Fitting a nanobody to a TfoX N-terminal domain protein

A histidine on a target helix, with two binder tyrosines resting against it, is the landmark of this site. The target is a TfoX N-terminal domain-containing protein from unclassified Armatimonadota, and the binder is a nanobody. Every structure and outcome here is computed, and none is measured.

Target sequence: MPNDKAQIEAWMAQMNAHTPVRTRAMFGGHGFYAGDIFFALADDNHLYFKVDDSNRADFESHGMEPFVPWPGAAPMGYYPLPTAILNDPEELGVWMDAAIAVAEANKKPARPRKKKA

Starting nanobody: QVQLVESGGGLVQAGGSLKVSCAASGRSISYLVMAWFRQAPGKEREFVSGISRFGSTHYADSVKGRFTISRDNTKNTVSLQMDSLKPEDTAVYYCAAAEGFVNVYYISKYVAYWGQGTQVTVSS

Folding the sequences together gives this model.
């Protein structure tokens, strides 16, 4: 289902209150960036933040499971943002900073480049 | 928008079996966590059983080994087979659903859609 434009605009306003965020339409959804750091996505009117071992427990303690883009797909390293966090501007900022840090760490070339072949 | 409609309730003797079903419309249940709750007279509504979008099941201790939850994504239905019924199982049984990204053990916190309920009465 396409994301509701008004919902995207509302999330953008909430996140930009904390730090500059831009959005980009992407395959079936929207991506969200802090600078060049892709830290969040929206799909089917739900907002997901980038997650690794450093912040996964926060999401799991709220009963959230990882994003699955379609039935049968492998889970991705994004988890739905709990409504309680979205509606608390101070907590939203904390969780945004964690997701941005996770996304930034995954962007650094500590691994082999994709062009090996 | 999801609508849930239960069926299959009725009167049954203790030790008997009964199957209740829930038909969903508006969305495919392949995107949902599905569950059954029940409410006995004078008691709070309680979790009975749940099934994740991937088929993982969770049961309340009081029904474990006697009840079996199943889903049929093709028919868009979820069912609860209830065996070895006891008078204590007498309740209104409600179908419930949450978004598929909700862990089935947390469904009580995140139910988004409720059915109207179906009465199950177990006579002694």

Numbering is sequential along each chain and follows no antibody scheme. Residues belong to the binder unless marked as the target's. Each step alters the baseline, the best design so far, and is compared with it.

Problem 1. What follows from S30R+Y110G, which adds a charge to CDR1 and removes a side chain from CDR3?

Solution. The predicted loss is large, and the starting design remains the baseline. Y110 lies against target H62 and M64 and hydrogen-bonds to the H62 backbone, whereas S30 only grazes target P71. The variant cannot be placed reliably on the target. The missing ring is a plausible cause, although the arginine may contribute.

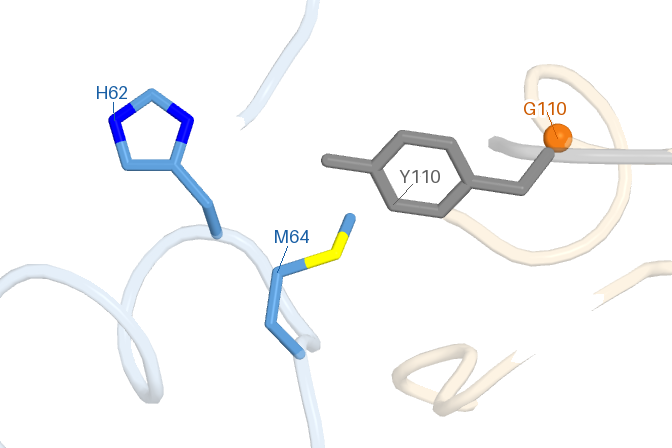
Y110G is overlaid on the baseline pose beside target H62 and M64, with the old side chain gray, the new residue orange and target residues blue. Each close-up shows one of several predicted models, with close polar atoms joined by dashes; the text counts only contacts that most of the models share.

Problem 2. How does S30A+F101Y+Y110M fare, with a smaller CDR1 residue and two CDR3 aromatics altered?

Solution. It is a much poorer predicted binder and is dropped. In the baseline, F101 nestles among target H46, Y48, M64 and P80, while its backbone bonds to that of target E65. An added hydroxyl may fit badly there, and methionine at 110 lacks tyrosine's ring and hydroxyl. Either could explain why no dependable pose emerges.

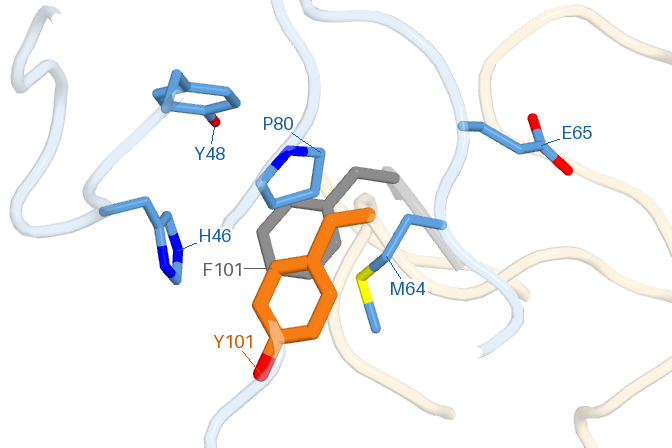
F101Y is shown among target H46, Y48, M64, E65 and P80.

Problem 3. What does F101H+Y110M do, with both substitutions in CDR3?

Solution. This pair is predicted to bind far more weakly and is discarded. Histidine keeps a ring at 101, but a smaller, more polar one that probably suits target Y48 and P80 less well. Y110 also disappears, so the unsettled pose cannot be blamed on histidine alone.

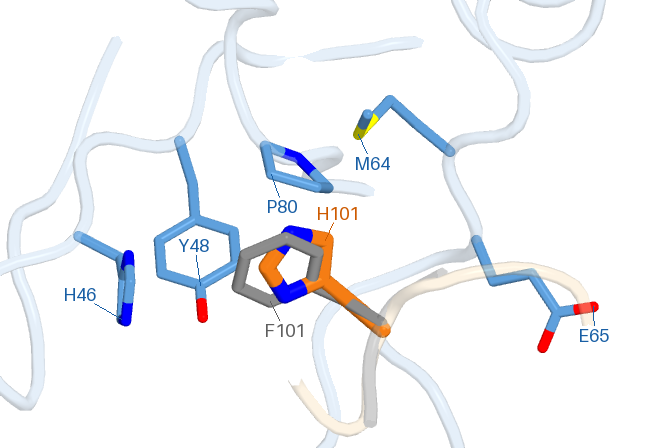
F101H is superimposed on the baseline pose near target H46, Y48, M64 and P80.

Problem 4. How does F101N+Y110F compare, with an amide at one position and a plain ring at the other?

Solution. A large predicted loss leaves the baseline unchanged. Phenylalanine could in principle still cover target H62 and M64, though without the hydroxyl's hydrogen bond. Asparagine offers little of the nonpolar surface that F101 presents to the target. Both explanations are inferences, since the variant's placement is uncertain.

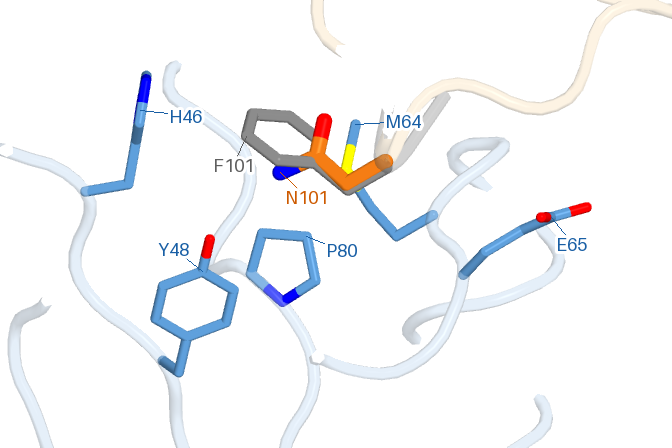
F101N appears in the baseline pose with target H46, Y48, M64 and P80.

Problem 5. What is the effect of R27K+E99L+Y106S, spread across CDR1 and CDR3?

Solution. Predicted binding is much weaker, so none is kept. R27 forms a salt bridge with target D44, E99 meets target H46, and Y106 covers target H62 and G63. Lysine keeps the charge with less reach, leucine removes a charge, and serine gives up a broad ring. No trustworthy pose remains, and their effects cannot be separated.

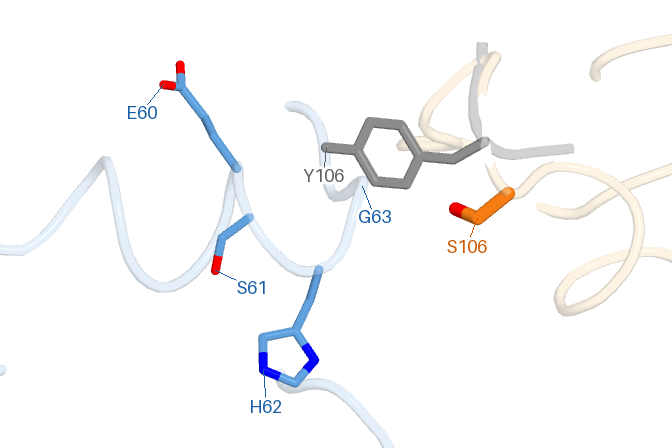
Y106S is laid onto the baseline pose beside target E60, S61, H62 and G63.

Problem 6. What happens when Y31N+Y110Q turns tyrosines in CDR1 and CDR3 into amides?

Solution. The result is a far poorer predicted binder, which is set aside. Y31 leans on target P71 and Y110 on target H62 and M64, while the variant has no well-defined interface. Amides can form hydrogen bonds, but probably cannot replace flat aromatic faces against proline and histidine rings.

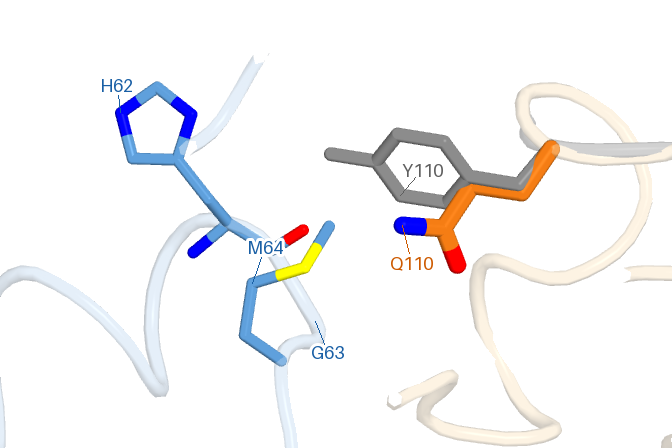
Y110Q is overlaid on the baseline pose with target H62, G63 and M64.

Problem 7. Where does V102H+Y106T+Y110I, entirely within CDR3, leave the design?

Solution. It brings a large predicted loss, and the baseline stands. V102 scarcely reaches target G63, but the two tyrosines together cover target H62 through M64. Short, branched threonine and isoleucine may be unable to span that stretch, which would account for the lack of a convincing pose.

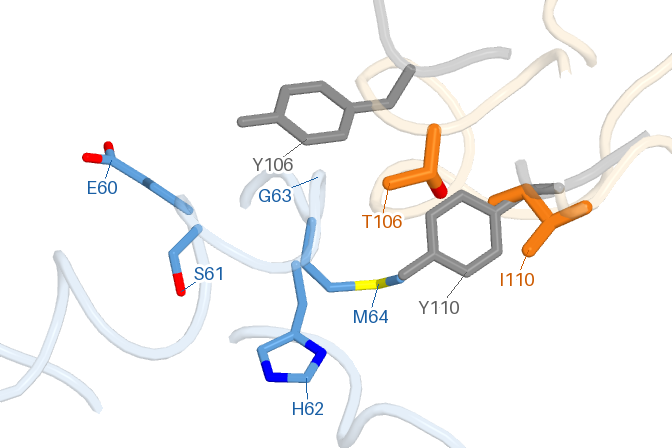
Y106T+Y110I is placed on the baseline pose along target E60 through M64.

Problem 8. What comes of R53F+N103R+Y110Q, which removes an arginine from CDR2 and adds one to CDR3?

Solution. The variant is predicted to bind much more weakly and is not retained. R53 only brushes target V68, W70 and P71. N103 is more closely engaged, touching target G63 and E65 and hydrogen-bonding to both, backbone to backbone in the case of G63. A long arginine may disturb that fit, though losing Y110 could equally explain the uncertain placement.

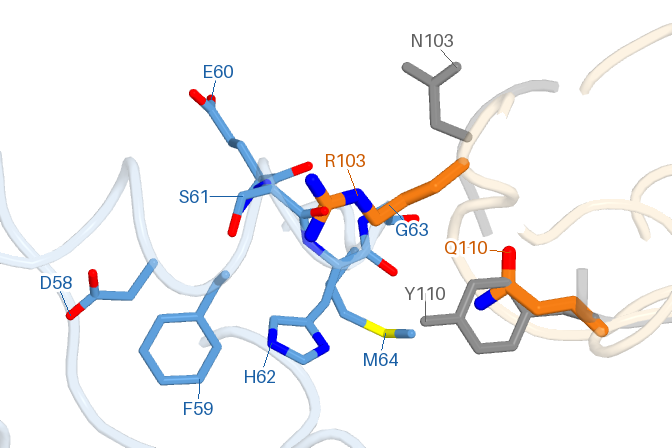
N103R+Y110Q is superimposed on the baseline pose beside target D58 through M64.

Problem 9. How does the design respond to F54W+F101M, a larger ring in CDR2 and a flexible chain in CDR3?

Solution. Predicted binding falls sharply, and both are dropped. F54 rests on target V68, where tryptophan may be too bulky. Methionine keeps position 101 hydrophobic but offers no flat face to target H46 and Y48. Shape may therefore matter at either position, though no reliable new contacts are available to confirm it.

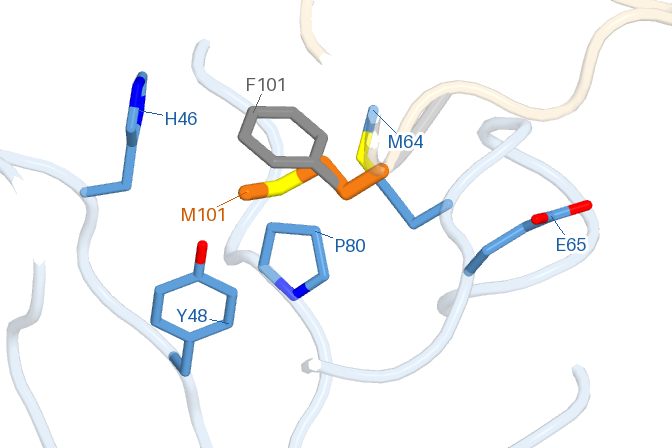
F101M is drawn on the baseline pose among target H46, Y48, M64 and P80.

Problem 10. What results from F101T+N103Q, which shortens one CDR3 side chain and lengthens another?

Solution. This is a much poorer predicted binder, so the baseline holds. F101 and N103 make backbone hydrogen bonds to target E65 and G63 respectively. The variant retains those backbone atoms yet finds no firm pose, suggesting that the original side chains help hold the loop in register.

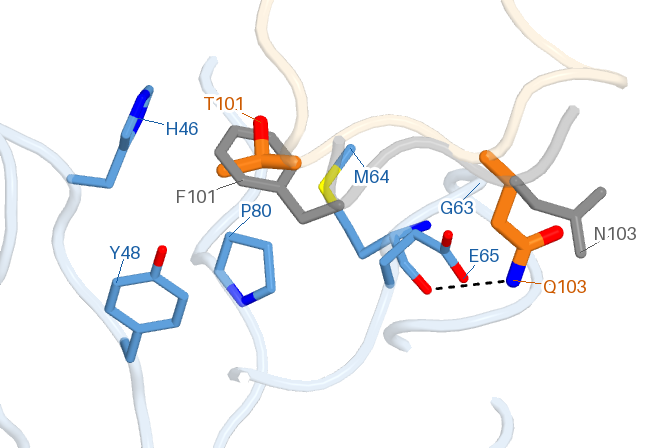
F101T+N103Q is shown with target H46, Y48, G63, M64, E65 and P80.

Problem 11. What follows from Y31M+G100Y, which takes a tyrosine out of CDR1 and puts one into CDR3?

Solution. The predicted gain is large, and this design becomes the baseline. G100 has no lasting target contact, whereas Y100 lies against target V68 and hydrogen-bonds to its backbone. M31 preserves the contact with target P71, although the salt bridge from R27 to target D44 is lost. The new tyrosine probably helps by adding both nonpolar contact and a polar anchor, but neither substitution is tested alone.

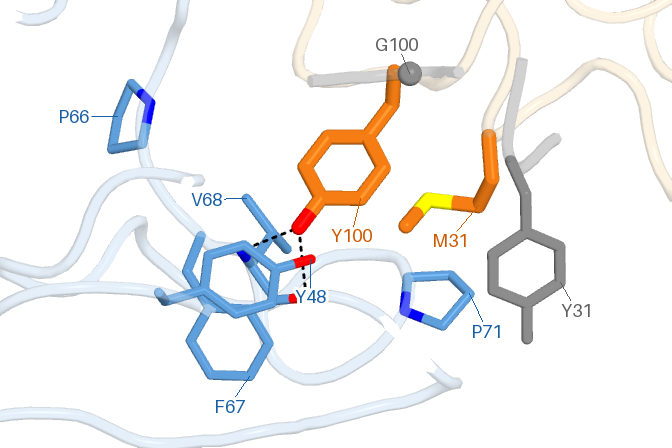
Y31M+G100Y is shown beside target Y48, P66, F67, V68 and P71.

Problem 12. How does N103R+Y106R fare, with two new positive charges in CDR3?

Solution. It is predicted to bind far more weakly and is discarded. In this baseline, Y106 covers target S61, H62 and G63 and bonds to the S61 backbone, while N103 still engages target G63 and E65. The variant has no dependable pose. Any attraction to nearby target glutamates apparently fails to make up for the altered fit.

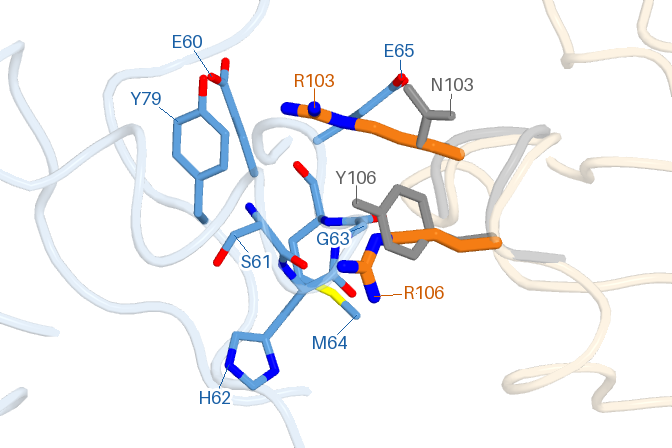
N103R+Y106R is overlaid on the baseline pose with target E60 through E65 and Y79.

Problem 13. What does E99Y+Y106F do, trading an acid for a ring and removing a hydroxyl within CDR3?

Solution. A large predicted loss results, leaving the baseline as it is. E99 touches target H46, where tyrosine needs more room, and phenylalanine at 106 cannot keep the side-chain hydrogen bond to target S61. These are only tentative explanations, because the variant cannot be positioned with confidence.

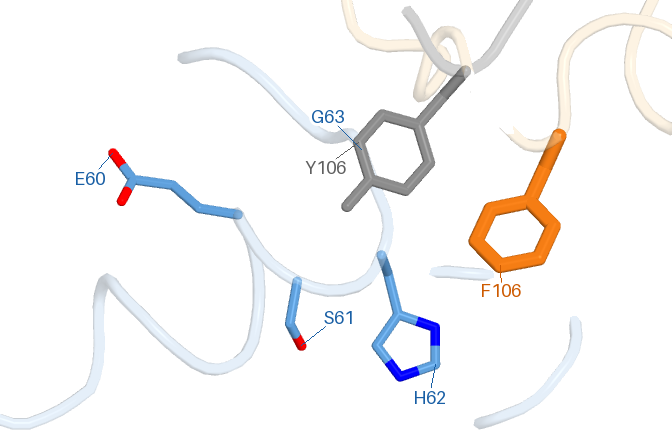
Y106F is laid onto the baseline pose near target E60, S61, H62 and G63.

Problem 14. How does S30I+E99Y+Y106F compare, with the same pair joined by an isoleucine in CDR1?

Solution. It is a better predicted binder, and all three enter the baseline. S30 has no steady partner, whereas I30 meets target P71, a natural pairing of nonpolar side chains. Y99 rests on target H46, and F106 still covers target S61, H62 and G63 without the hydrogen bond. Elsewhere, R27 regains its salt bridge to target D44, M31 reaches target V68, and Y100 hydrogen-bonds to target Y48.

Only S30I distinguishes this variant from the previous one, so it makes the difference in this background, perhaps by steadying CDR1. Y99 and F106 are thus compatible with the modelled site, though whether either helps is unknown.

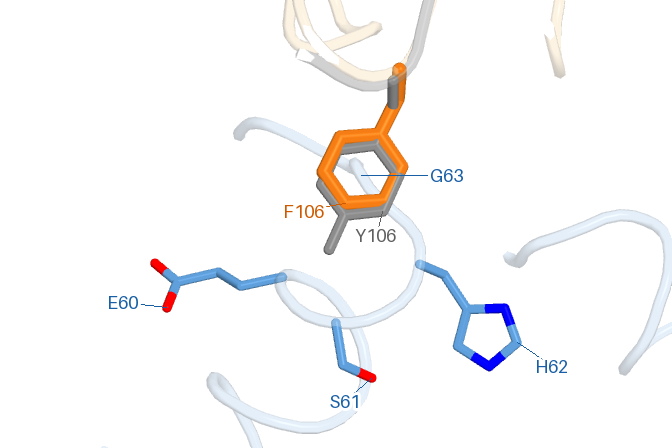
Y106F is shown with target E60, S61, H62 and G63.

Problem 15. What happens with M31Y+N103S+F106S, which restores a CDR1 tyrosine and places two serines in CDR3?

Solution. Predicted binding is far weaker, and the baseline is kept. M31 touches target V68 and P71, N103 bonds to target G63 and E65, and F106 spans target S61 through G63. Serines may be too short for the latter two roles, and tyrosine may fit differently beside I30. With no reliable pose, the cause stays unresolved.

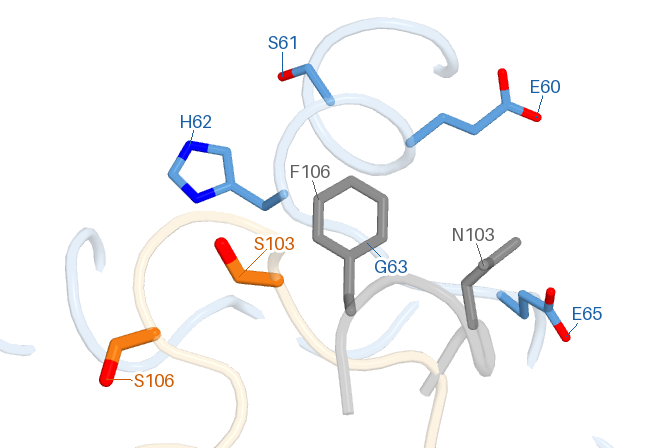
N103S+F106S is superimposed on the baseline pose beside target S61, H62, G63 and E65.

The best design overall comes from step 14 and carries S30I+Y31M+E99Y+G100Y+Y106F. It is predicted to bind far more tightly than the start, with a confidently modelled interface.

Final nanobody: QVQLVESGGGLVQAGGSLKVSCAASGRSIIMLVMAWFRQAPGKEREFVSGISRFGSTHYADSVKGRFTISRDNTKNTVSLQMDSLKPEDTAVYYCAAAYYFVNVYFISKYVAYWGQGTQVTVSS

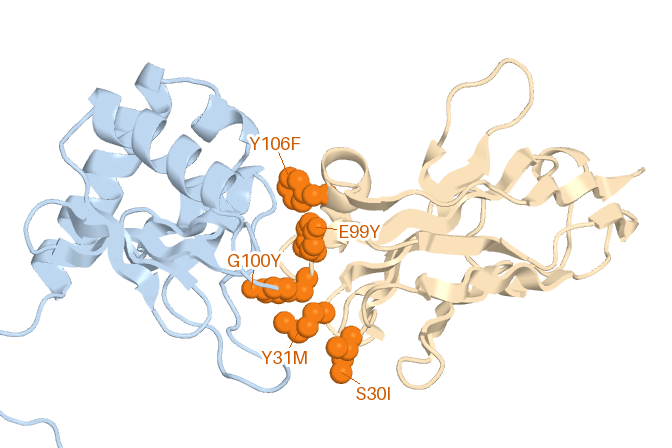
The whole final complex shows the target in pale blue and the binder in pale orange, with side chains that differ from the start as orange spheres.

The predictions favor an aromatic CDR3: F101 against target H46, Y48 and P80, Y110 on target H62 and M64, and a ring at 106 over target S61 through G63. Alongside these, compact N103 hydrogen-bonds to target G63 and E65. They also favor a tyrosine at 100 that reaches target Y48, F67 and V68, and nonpolar side chains at 30 and 31 around target P71. Tyrosine at 99 and phenylalanine at 106 are favored only in company with I30, while the R27 salt bridge appears dispensable in at least one setting.

The predictions disfavor replacing F101, N103 or Y110, and putting small polar residues or arginine at 106. Every such variant also carries other substitutions, so these cautions rest on a recurring pattern and do not establish the cost of any single change.